# Swaps in a minibinder against MepM

The target is murein DD-endopeptidase MepM from Nitrososphaerota.

Target sequence: MSSKNSYSLPILKRLITRIDRTSSPAHVGKLKNAVDFLAPIGTPVLAAAEGVVTYVEDRYNIGGPDFSYQKFSNFIVLRHSNDEFSRYDHLNCQSSKVKVNQRVRCGEHIANVGMTGFTFVPHLHFQVFVFTGPNIWVDYVTLAISFVEDV

Starting binder sequence: MSPEMKKEFMAVVHAFLKQNNALFKGFVAALKAIPKSDTAAEDRIVDQVMKDYEKLFREYMAEMDKVFAKYGSPPISKDYHID

Co-folded model of the target and the binder:
């Protein structure tokens, strides 16, 4: 199922070293439509569409090579038109430029690429998703992302 | 992961973070030293920092692969599709 909204790249294209859509071992099940943007730690992360910040976590400064590190991932969630949501993972410690309930514009600098959580490769984990029921922790699916630019 | 492997893993990470921070600090300083209207100079600075980063990143992945190999683990570049 593809997104109804069009999304801009969440990282400036010239700062992306590699785009991985389906080859990562972490991109299975609900995460199968996620996109990894390999980029240097510190690279600005941009809002992929206008929306409202619904969640911010940026306190962790640790990442690692196994699942036990997943709880230390920093991330932001935005709500967009058509009740679509975008999520930006592995963010750098204390790099959020935004707060919950803040309205953002497409292309606004919201955080920086990091290496927090279940990873030791600098990248942005990016996904677009919708809720399918009332349980926000389990009732969601990722969408095949319609980007404004060919990627 | 054993305490010994974790120590070596974190040493590789910390060395990489130090080098990454130094590289980006130089990049920011280089951008500040040119007029904002000089887009050709900006493009050259961005191109150079990305070349330097790709070398740094490949060295980091190679050092991390050595740690994983020492402790009998598969190389990370194979699993993440990074050479």
């Amino acid at each position: 199922m593809s997104s109804k909204n069009s999304y801009s790249l969440p990282i400036l294209k010239r700062l992306i070293t590699r785009i991985d859509r389906t080859s990562s071992p972490a991109h299975v099940g609900k995460l199968k439509n996620a996109v990894d943007f390999l980029a240097p730690i510190g690279t600005p992360v941009l809002a992929a569409a206008e929306g409202v910040v619904t969640y911010v976590e940026d306190r962790y400064n640790i990442g690692g090579p196994d699942f036990s590190y997943q709880k230390f991932s920093n991330f932001i969630v935005l709500r967009h038109s058509n009740d679509e949501f975008s999520r930006y993972d592995h963010l750098n410690c204390q790099s959020s430029k935004v707060k919950v309930n803040q309205r953002v514009r497409c292309g606004e600098h919201i955080a920086n690429v990091g290496m927090t959580g279940f990873t030791f490769v600098p990248h942005l984990h990016f996904q677009v998703f919708v809720f399918t029921g009332p349980n926000i922790w389990v009732d969601y699916v990722t969408l095949a992302i319609s980007f404004v630019e060919d990627v | 992961m054993s305490p010994e492997m974790k120590k070596e893993f974190m040493a590789v990470v910390h060395a990489f973070l130090k080098q990454n921070n130094a590289l980006f600090k130089g990049f920011v300083a280089a951008l500040k030293a040119i007029p904002k209207s000089d887009t050709a100079a900006e493009d050259r600075i961005v191109d150079q920092v990305m070349k330097d980063y790709e070398k740094l990143f490949r060295e980091y992945m190679a050092e991390m692969d050595k740690v994983f190999a020492k402790y009998g683990s598969p190389p990370i570049s194979k699993d993440y599709h990074i050479d």

All structures and binding effects here are computed, and however reasonable they seem, none has been measured.

## Design 1

What happens on swapping the binder's glutamate 54 to lysine, in helix 2?

Prediction: The swap is expected to enhance affinity greatly. Glu54 only grazes the target's Thr17, whereas lysine packs against it, perhaps helped by its longer hydrocarbon stem. Elsewhere, the binder's Lys6 gains contact with target Pro65 and a salt bridge to Asp66, and the binder's Val13 meets target Met115, so the benefit may be spread across the interface. This design becomes the parent, on which further swaps are made and judged.

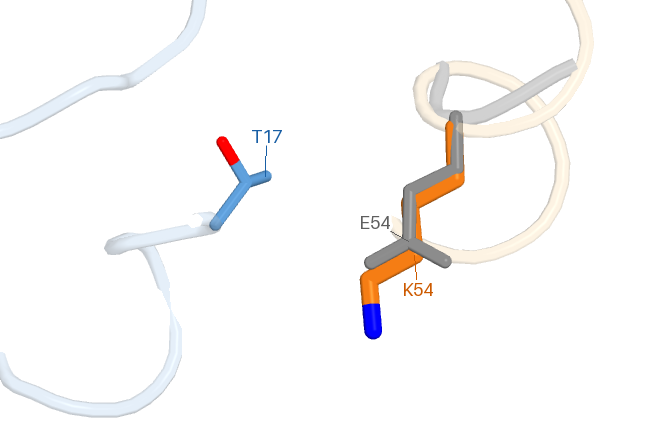
Glutamate 54 to lysine beside target Thr17, with the old side chain gray, the new one orange and the target blue. Dashes in these pictures mark polar contacts in a single prediction; only those that persist from model to model count as bonds in the text.

## Design 2

How does the binder fare with phenylalanine 9 to alanine, in helix 1, and aspartate 79 to asparagine, in its tail loop?

Prediction: Affinity is expected to hold steady. Phe9 rests on the target's Pro65 and Phe120, while the small alanine hardly reaches Pro65. New contacts from the binder's Met1 and Lys6 to target Asp66 may compensate. Asn79 keeps the backbone hydrogen bond to target Arg18. The parent stays.

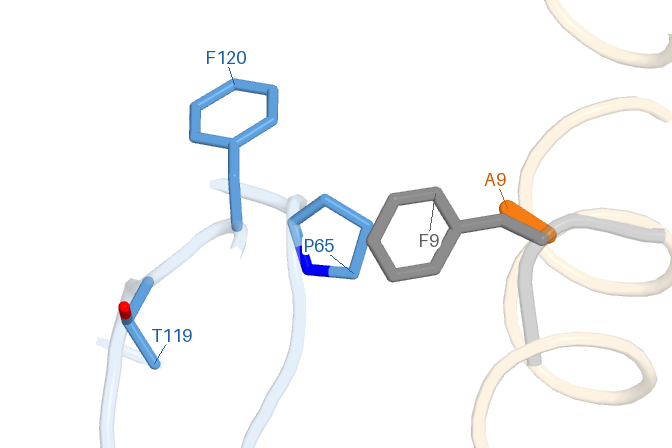
Phenylalanine 9 to alanine, with target Pro65, Thr119 and Phe120.

## Design 3

What follows from tyrosine 80 to lysine in the binder's tail?

Prediction: This swap is expected to reduce affinity sharply. Tyr80 lies against the target's Leu38, Phe120 and Val121, but lysine finds no lasting contact. A flexible, charged side chain is probably a poor substitute for a ring on this nonpolar patch. The binder's neighbouring Asp79 and His81 also lose their backbone hydrogen bonds to target Arg18, suggesting that Tyr80 holds the tail in position. The swap is dropped.

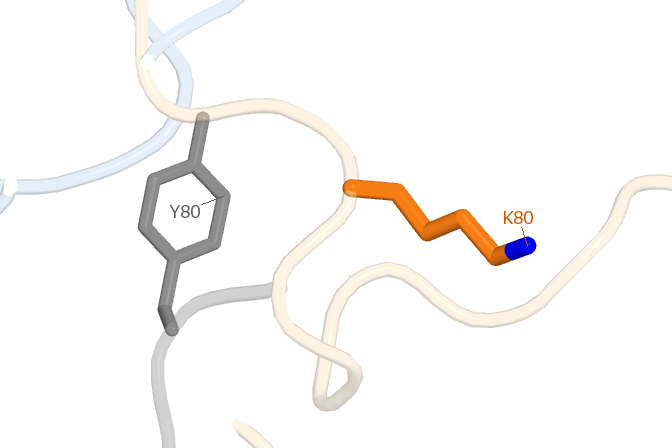
Tyrosine 80 to lysine, with the old binder superimposed on the new pose.

## Design 4

What is the effect of valine 13 to methionine and tyrosine 60 to phenylalanine, one in each binder helix?

Prediction: Little change in affinity is expected. Methionine touches the target's Met115 as valine does. Phenylalanine lacks the hydroxyl that bonds Tyr60 to the backbone of target Phe120, and only skims that region. Either the bond matters little or methionine offsets its loss. Neither swap is kept.

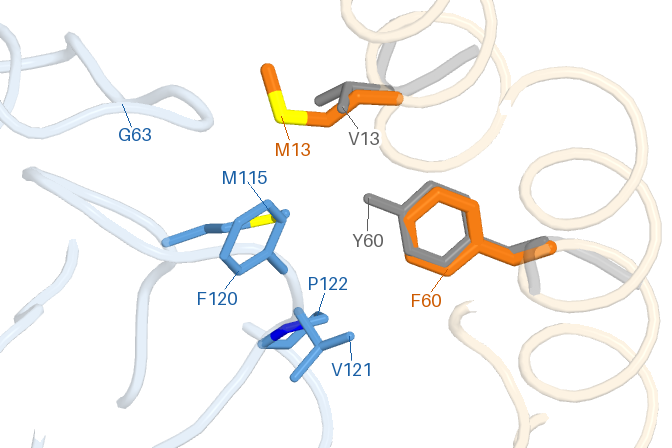
Tyrosine 60 to phenylalanine and valine 13 to methionine, with target Met115, Phe120, Val121 and Pro122.

## Design 5

Does aspartate 79 to tyrosine in the binder's tail make a difference?

Prediction: The design is expected to match the parent's affinity. Asp79 makes a backbone hydrogen bond to the target's Arg18, which tyrosine merely brushes. That bond alone therefore seems dispensable. The parent is retained.

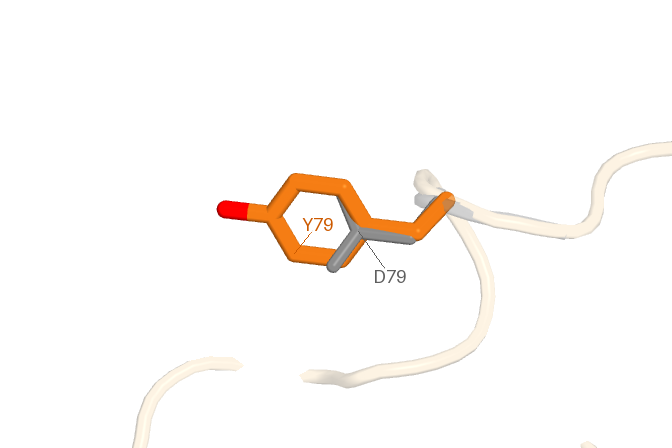
Aspartate 79 to tyrosine, with no target residue near enough to show.

## Design 6

What comes of the binder swaps phenylalanine 16 to aspartate, in helix 1, and aspartate 43 to glutamate, in helix 2?

Prediction: Together they are expected to reduce affinity greatly. Phe16 covers the target's Pro122, a typical pairing of aromatic ring and proline, and aspartate makes no stable contact in its place. Glu43 keeps the negative charge but is longer, and loses the salt bridge to target Arg14. Either loss could be responsible, and both swaps are discarded.

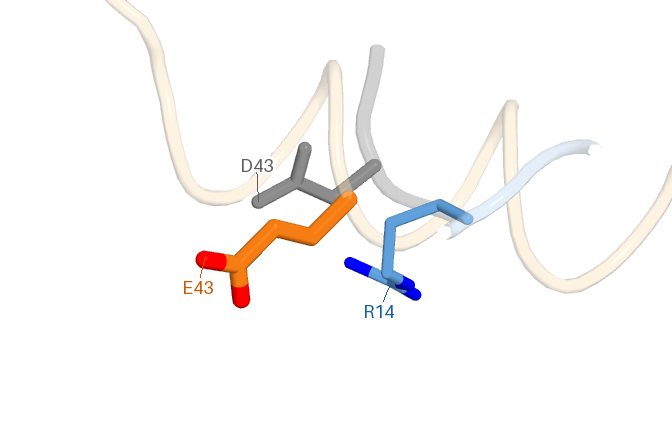
Aspartate 43 to glutamate, beside target Arg14.

## Design 7

How does phenylalanine 57 to leucine, in the binder's second helix, compare with the parent?

Prediction: Leucine is expected to reduce affinity steeply. Both side chains contact the target's Val121, so the local contacts do not explain the drop. Farther off, the binder's Lys6, Val13 and Ile82 lose their packing on target Pro65, Met115 and Thr17, respectively, which may mean this design sits differently. Phe57 stays.

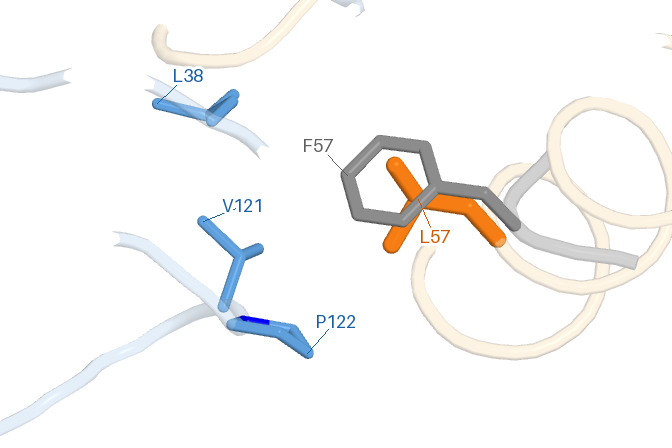
Phenylalanine 57 to leucine, with target Leu38, Val121 and Pro122.

## Design 8

What if the binder's second helix takes methionine 50 to tryptophan and phenylalanine 57 to tryptophan?

Prediction: The pair is expected to reduce affinity by a wide margin. Trp50 adds the target's Thr17 to its contacts with Leu15 and Pro40, and Trp57 reaches target Pro122 as well as Val121. However, the binder's Asp43 loses its salt bridge to target Arg14, and its Lys6 and Val13 lose packing. The bulky rings may gain local contact at the expense of overall fit. Neither is carried forward.

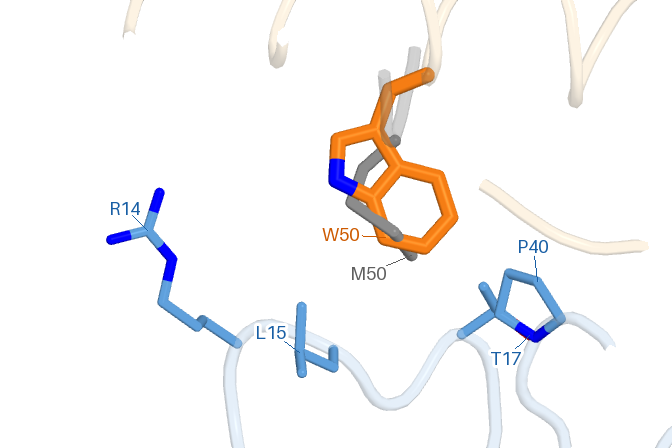
Methionine 50 to tryptophan, with target Arg14, Leu15, Thr17 and Pro40.

## Design 9

What do leucine 17 to isoleucine and methionine 61 to isoleucine, one in each binder helix, do together?

Prediction: They are expected to enhance affinity. Either residue at 17 only grazes the target's Ile41, and Ile61 touches target Val121 less than methionine does, so direct contacts offer no explanation. The binder's Asn20 and Phe24 gain packing on target Ile41 and Thr43, respectively, possibly because the helices settle differently. Neither swap can be credited alone, and both enter the new parent alongside Lys54.

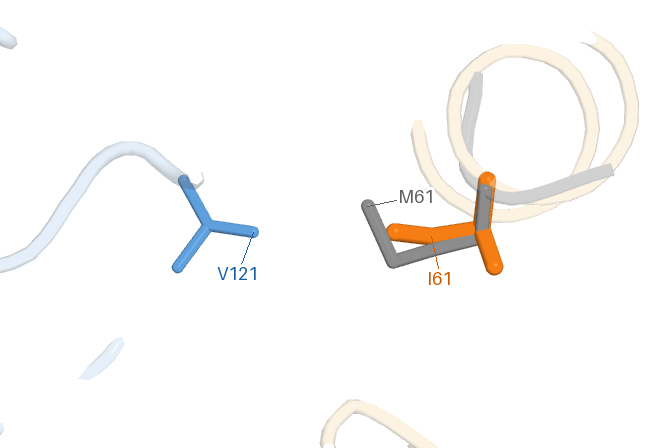
Methionine 61 to isoleucine, beside target Val121.

## Design 10

How does the tail swap aspartate 79 to tyrosine behave in this parent?

Prediction: No appreciable shift in affinity is expected. This time tyrosine preserves the backbone hydrogen bond to the target's Arg18. Such a bond needs no particular side chain, which fits the tolerance seen here. Asp79 remains.

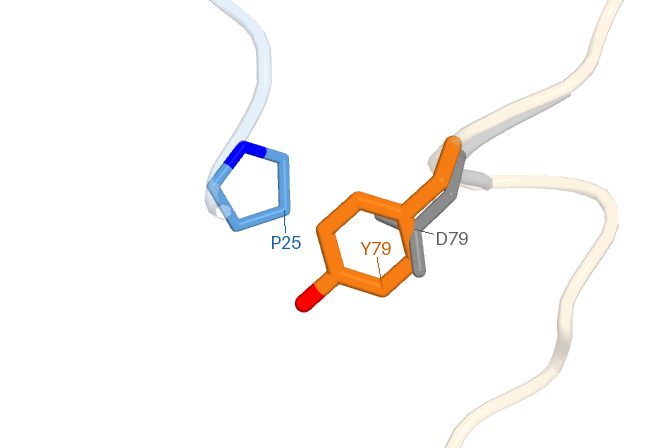
Aspartate 79 to tyrosine, with target Pro25.

## Design 11

What results from valine 46 to tyrosine in the binder's second helix?

Prediction: Expected affinity stays about level. Valine lies against the target's Arg14, and the larger tyrosine extends to Leu15 as well. The site appears to have room for a ring without rewarding it, and the parent is unchanged.

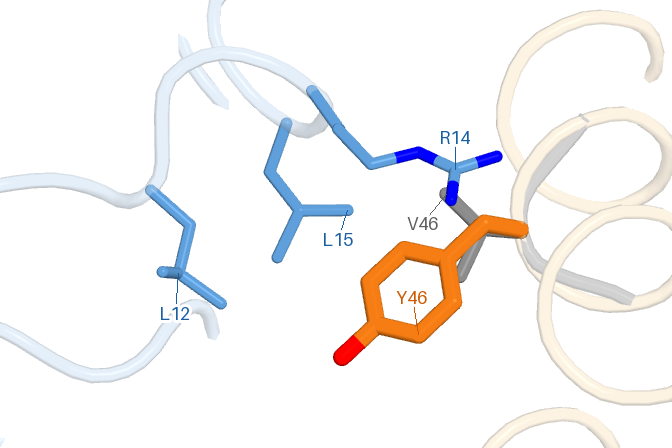
Valine 46 to tyrosine, with target Leu12, Arg14 and Leu15.

## Design 12

How does the binder respond to phenylalanine 68 to isoleucine, late in helix 2, and isoleucine 76 to glutamine, in the following loop?

Prediction: These swaps are expected to reduce affinity. Both original residues press on the target's Phe120. Ile68 has no persistent contact, the polar Gln76 moves to target Phe118, and the binder's Tyr80 also leaves target Phe120. Losing nonpolar cover around that ring is a likely cause, though the share of each swap is unknown. Both are set aside.

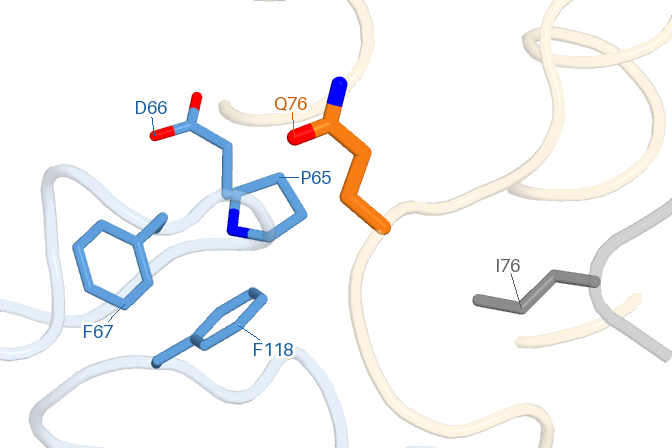
Isoleucine 76 to glutamine, with the old binder overlaid on the new pose near target Pro65, Asp66, Phe67 and Phe118.

## Design 13

Where do phenylalanine 24 to isoleucine, in helix 1, and lysine 54 to arginine, in helix 2, leave the binder?

Prediction: Affinity is expected to be much the same. Phe24 spans the target's Pro40, Gly42 and Thr43, while isoleucine holds only Pro40, which may be enough. Arginine, long and positive like lysine, maintains the contact with target Thr17. The parent stands.

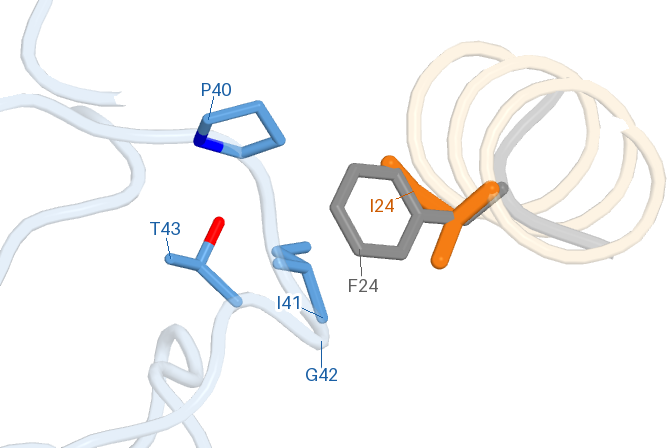
Phenylalanine 24 to isoleucine, with target Pro40, Ile41, Gly42 and Thr43.

## Design 14

What about phenylalanine 24 to leucine with phenylalanine 57 to methionine in the binder's helices?

Prediction: This combination is expected to reduce affinity severely. Leu24 loses the target's Pro40 and only brushes Ile41 and Gly42, while the binder's Asn20 stops packing against target Ile41. Met57 still contacts target Val121 and adds Pro122. Nonpolar character alone is apparently insufficient at one or both sites. Both phenylalanines stay.

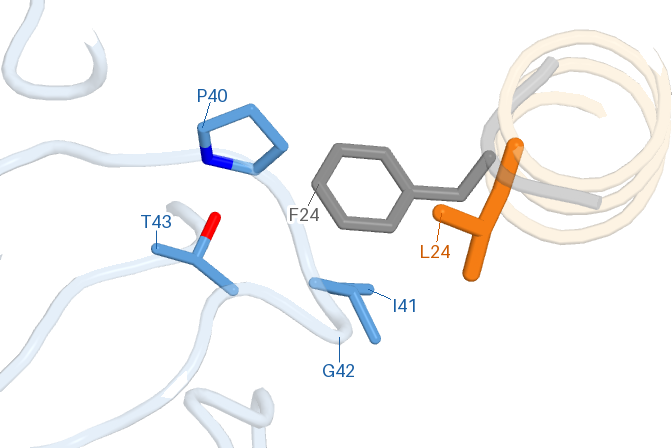
Phenylalanine 24 to leucine, with target Pro40, Ile41, Gly42 and Thr43.

## Design 15

What happens with phenylalanine 24 to aspartate and, near the binder's end, isoleucine 82 to tyrosine?

Prediction: The swaps are expected to reduce affinity greatly. Aspartate, short and charged, gives up the ring's packing on the target's Pro40, Gly42 and Thr43. Ile82 sits against target Thr17 and Arg18, but tyrosine finds no settled contact. The binder's Phe68 and Tyr80 also part from target Phe120, so the damage may have several sources. The design is not kept.

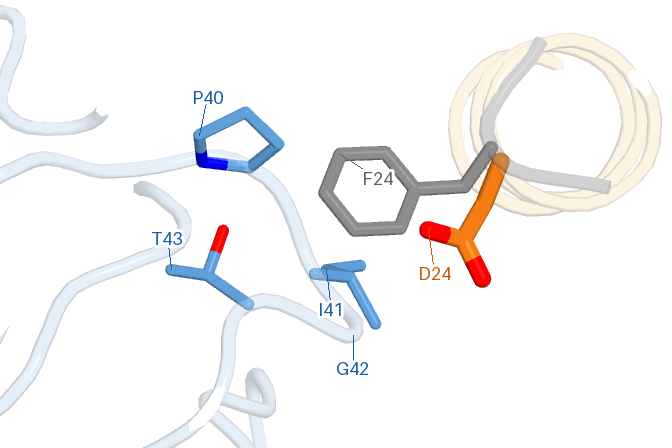
Phenylalanine 24 to aspartate, with target Pro40, Ile41, Gly42 and Thr43.

## Design 16

How does phenylalanine 57 to leucine fare alongside histidine 81 to tyrosine in the binder's tail?

Prediction: The pair is expected to leave affinity essentially unchanged. Leu57 keeps contact with the target's Val121, and Tyr81 keeps the backbone hydrogen bond to target Arg18. The contacts do not explain the contrast with design 7. Tyr81 may compensate, or the parent's Ile17 and Ile61 may make leucine easier to accommodate. Neither swap is adopted.

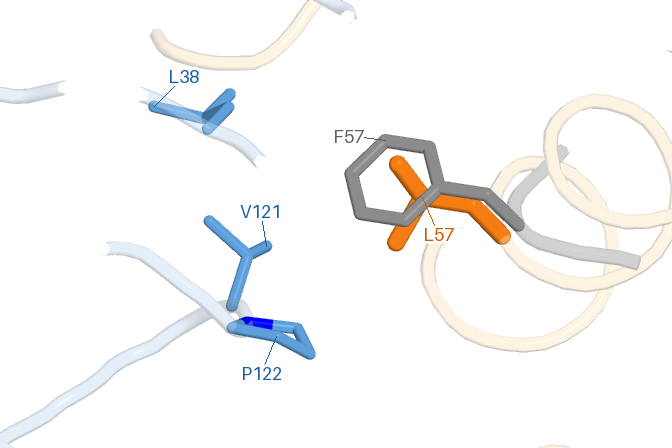
Phenylalanine 57 to leucine, with target Leu38, Val121 and Pro122.

## Design 17

What does methionine 50 to valine do in the binder's second helix?

Prediction: Affinity is expected to remain near the parent's. The shorter valine retains the target's Leu15 but no longer reaches Pro40. The binder's Phe24 and Phe27 now touch target Leu15, perhaps making up the difference. Met50 stays.

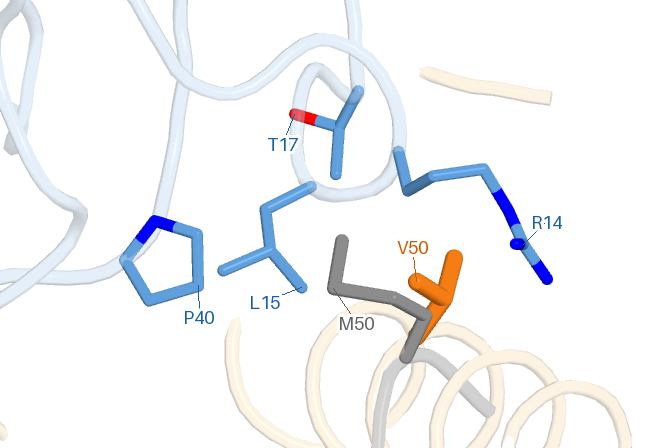
Methionine 50 to valine, with target Arg14, Leu15, Thr17 and Pro40.

## Design 18

What is the outcome of the binder swaps phenylalanine 24 to glutamine and histidine 81 to glutamate?

Prediction: They are expected to reduce affinity. Gln24 trades packing on the target's Pro40, Gly42 and Thr43 for a hydrogen bond to the backbone of target Ile41. Glu81 preserves the backbone bond to target Arg18. The new polar contact probably does not repay the lost packing, although the added charge at 81 could also contribute. The parent is retained.

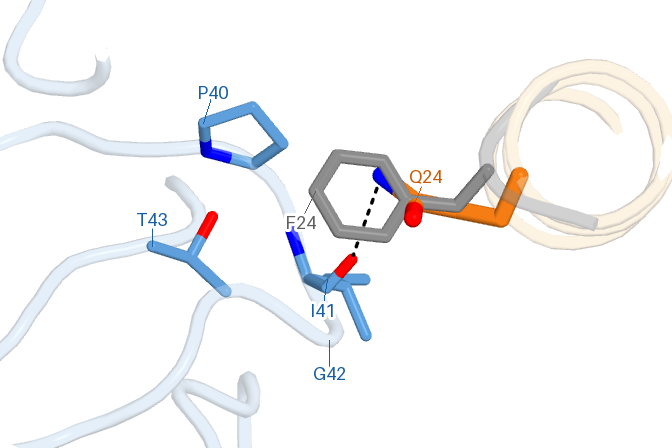
Phenylalanine 24 to glutamine, with target Pro40, Ile41, Gly42 and Thr43.

## What the predictions favor

Design 9 is the best overall, carrying leucine 17 to isoleucine, glutamate 54 to lysine and methionine 61 to isoleucine. Together these are expected to enhance affinity greatly over the start.

Final binder sequence: MSPEMKKEFMAVVHAFIKQNNALFKGFVAALKAIPKSDTAAEDRIVDQVMKDYKKLFREYIAEMDKVFAKYGSPPISKDYHID

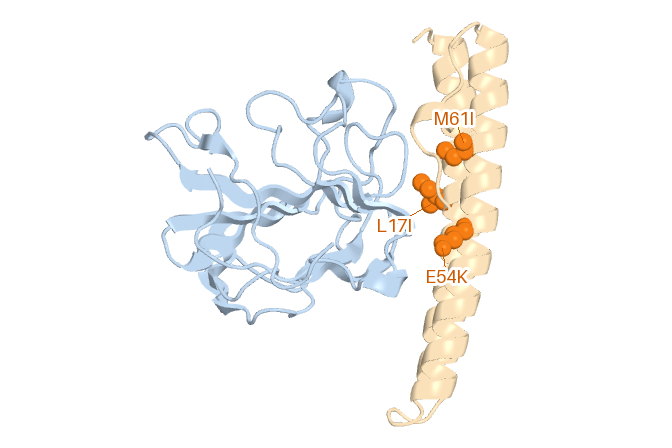
The final complex, with the target pale blue, the binder pale orange and side chains that differ from the start as orange spheres.

The predictions favor a binder that covers the target's nonpolar patches with well-fitting side chains. Single swaps give the clearest support to the binder's aromatic Tyr80, against target Phe120 and Val121, and to its Lys54, beside target Thr17, where arginine also appears acceptable. The binder's Phe57 is the safest choice against target Val121, with leucine tolerated in only one setting.

Paired swaps support, less directly, the binder's Phe16 on target Pro122, Phe24 or Ile24 on target Pro40, Phe68 and Ile76 around target Phe120, and Asp43 opposite target Arg14. They also favor isoleucines at binder positions 17 and 61. Binder positions 9, 13, 46, 60 and 79 accept the replacements tried, and 50 accepts valine.

The predictions argue against charged or polar replacements for the binder's rings at 16, 24 and 80, against tryptophans at both 50 and 57, and against uncovering the target's Phe120.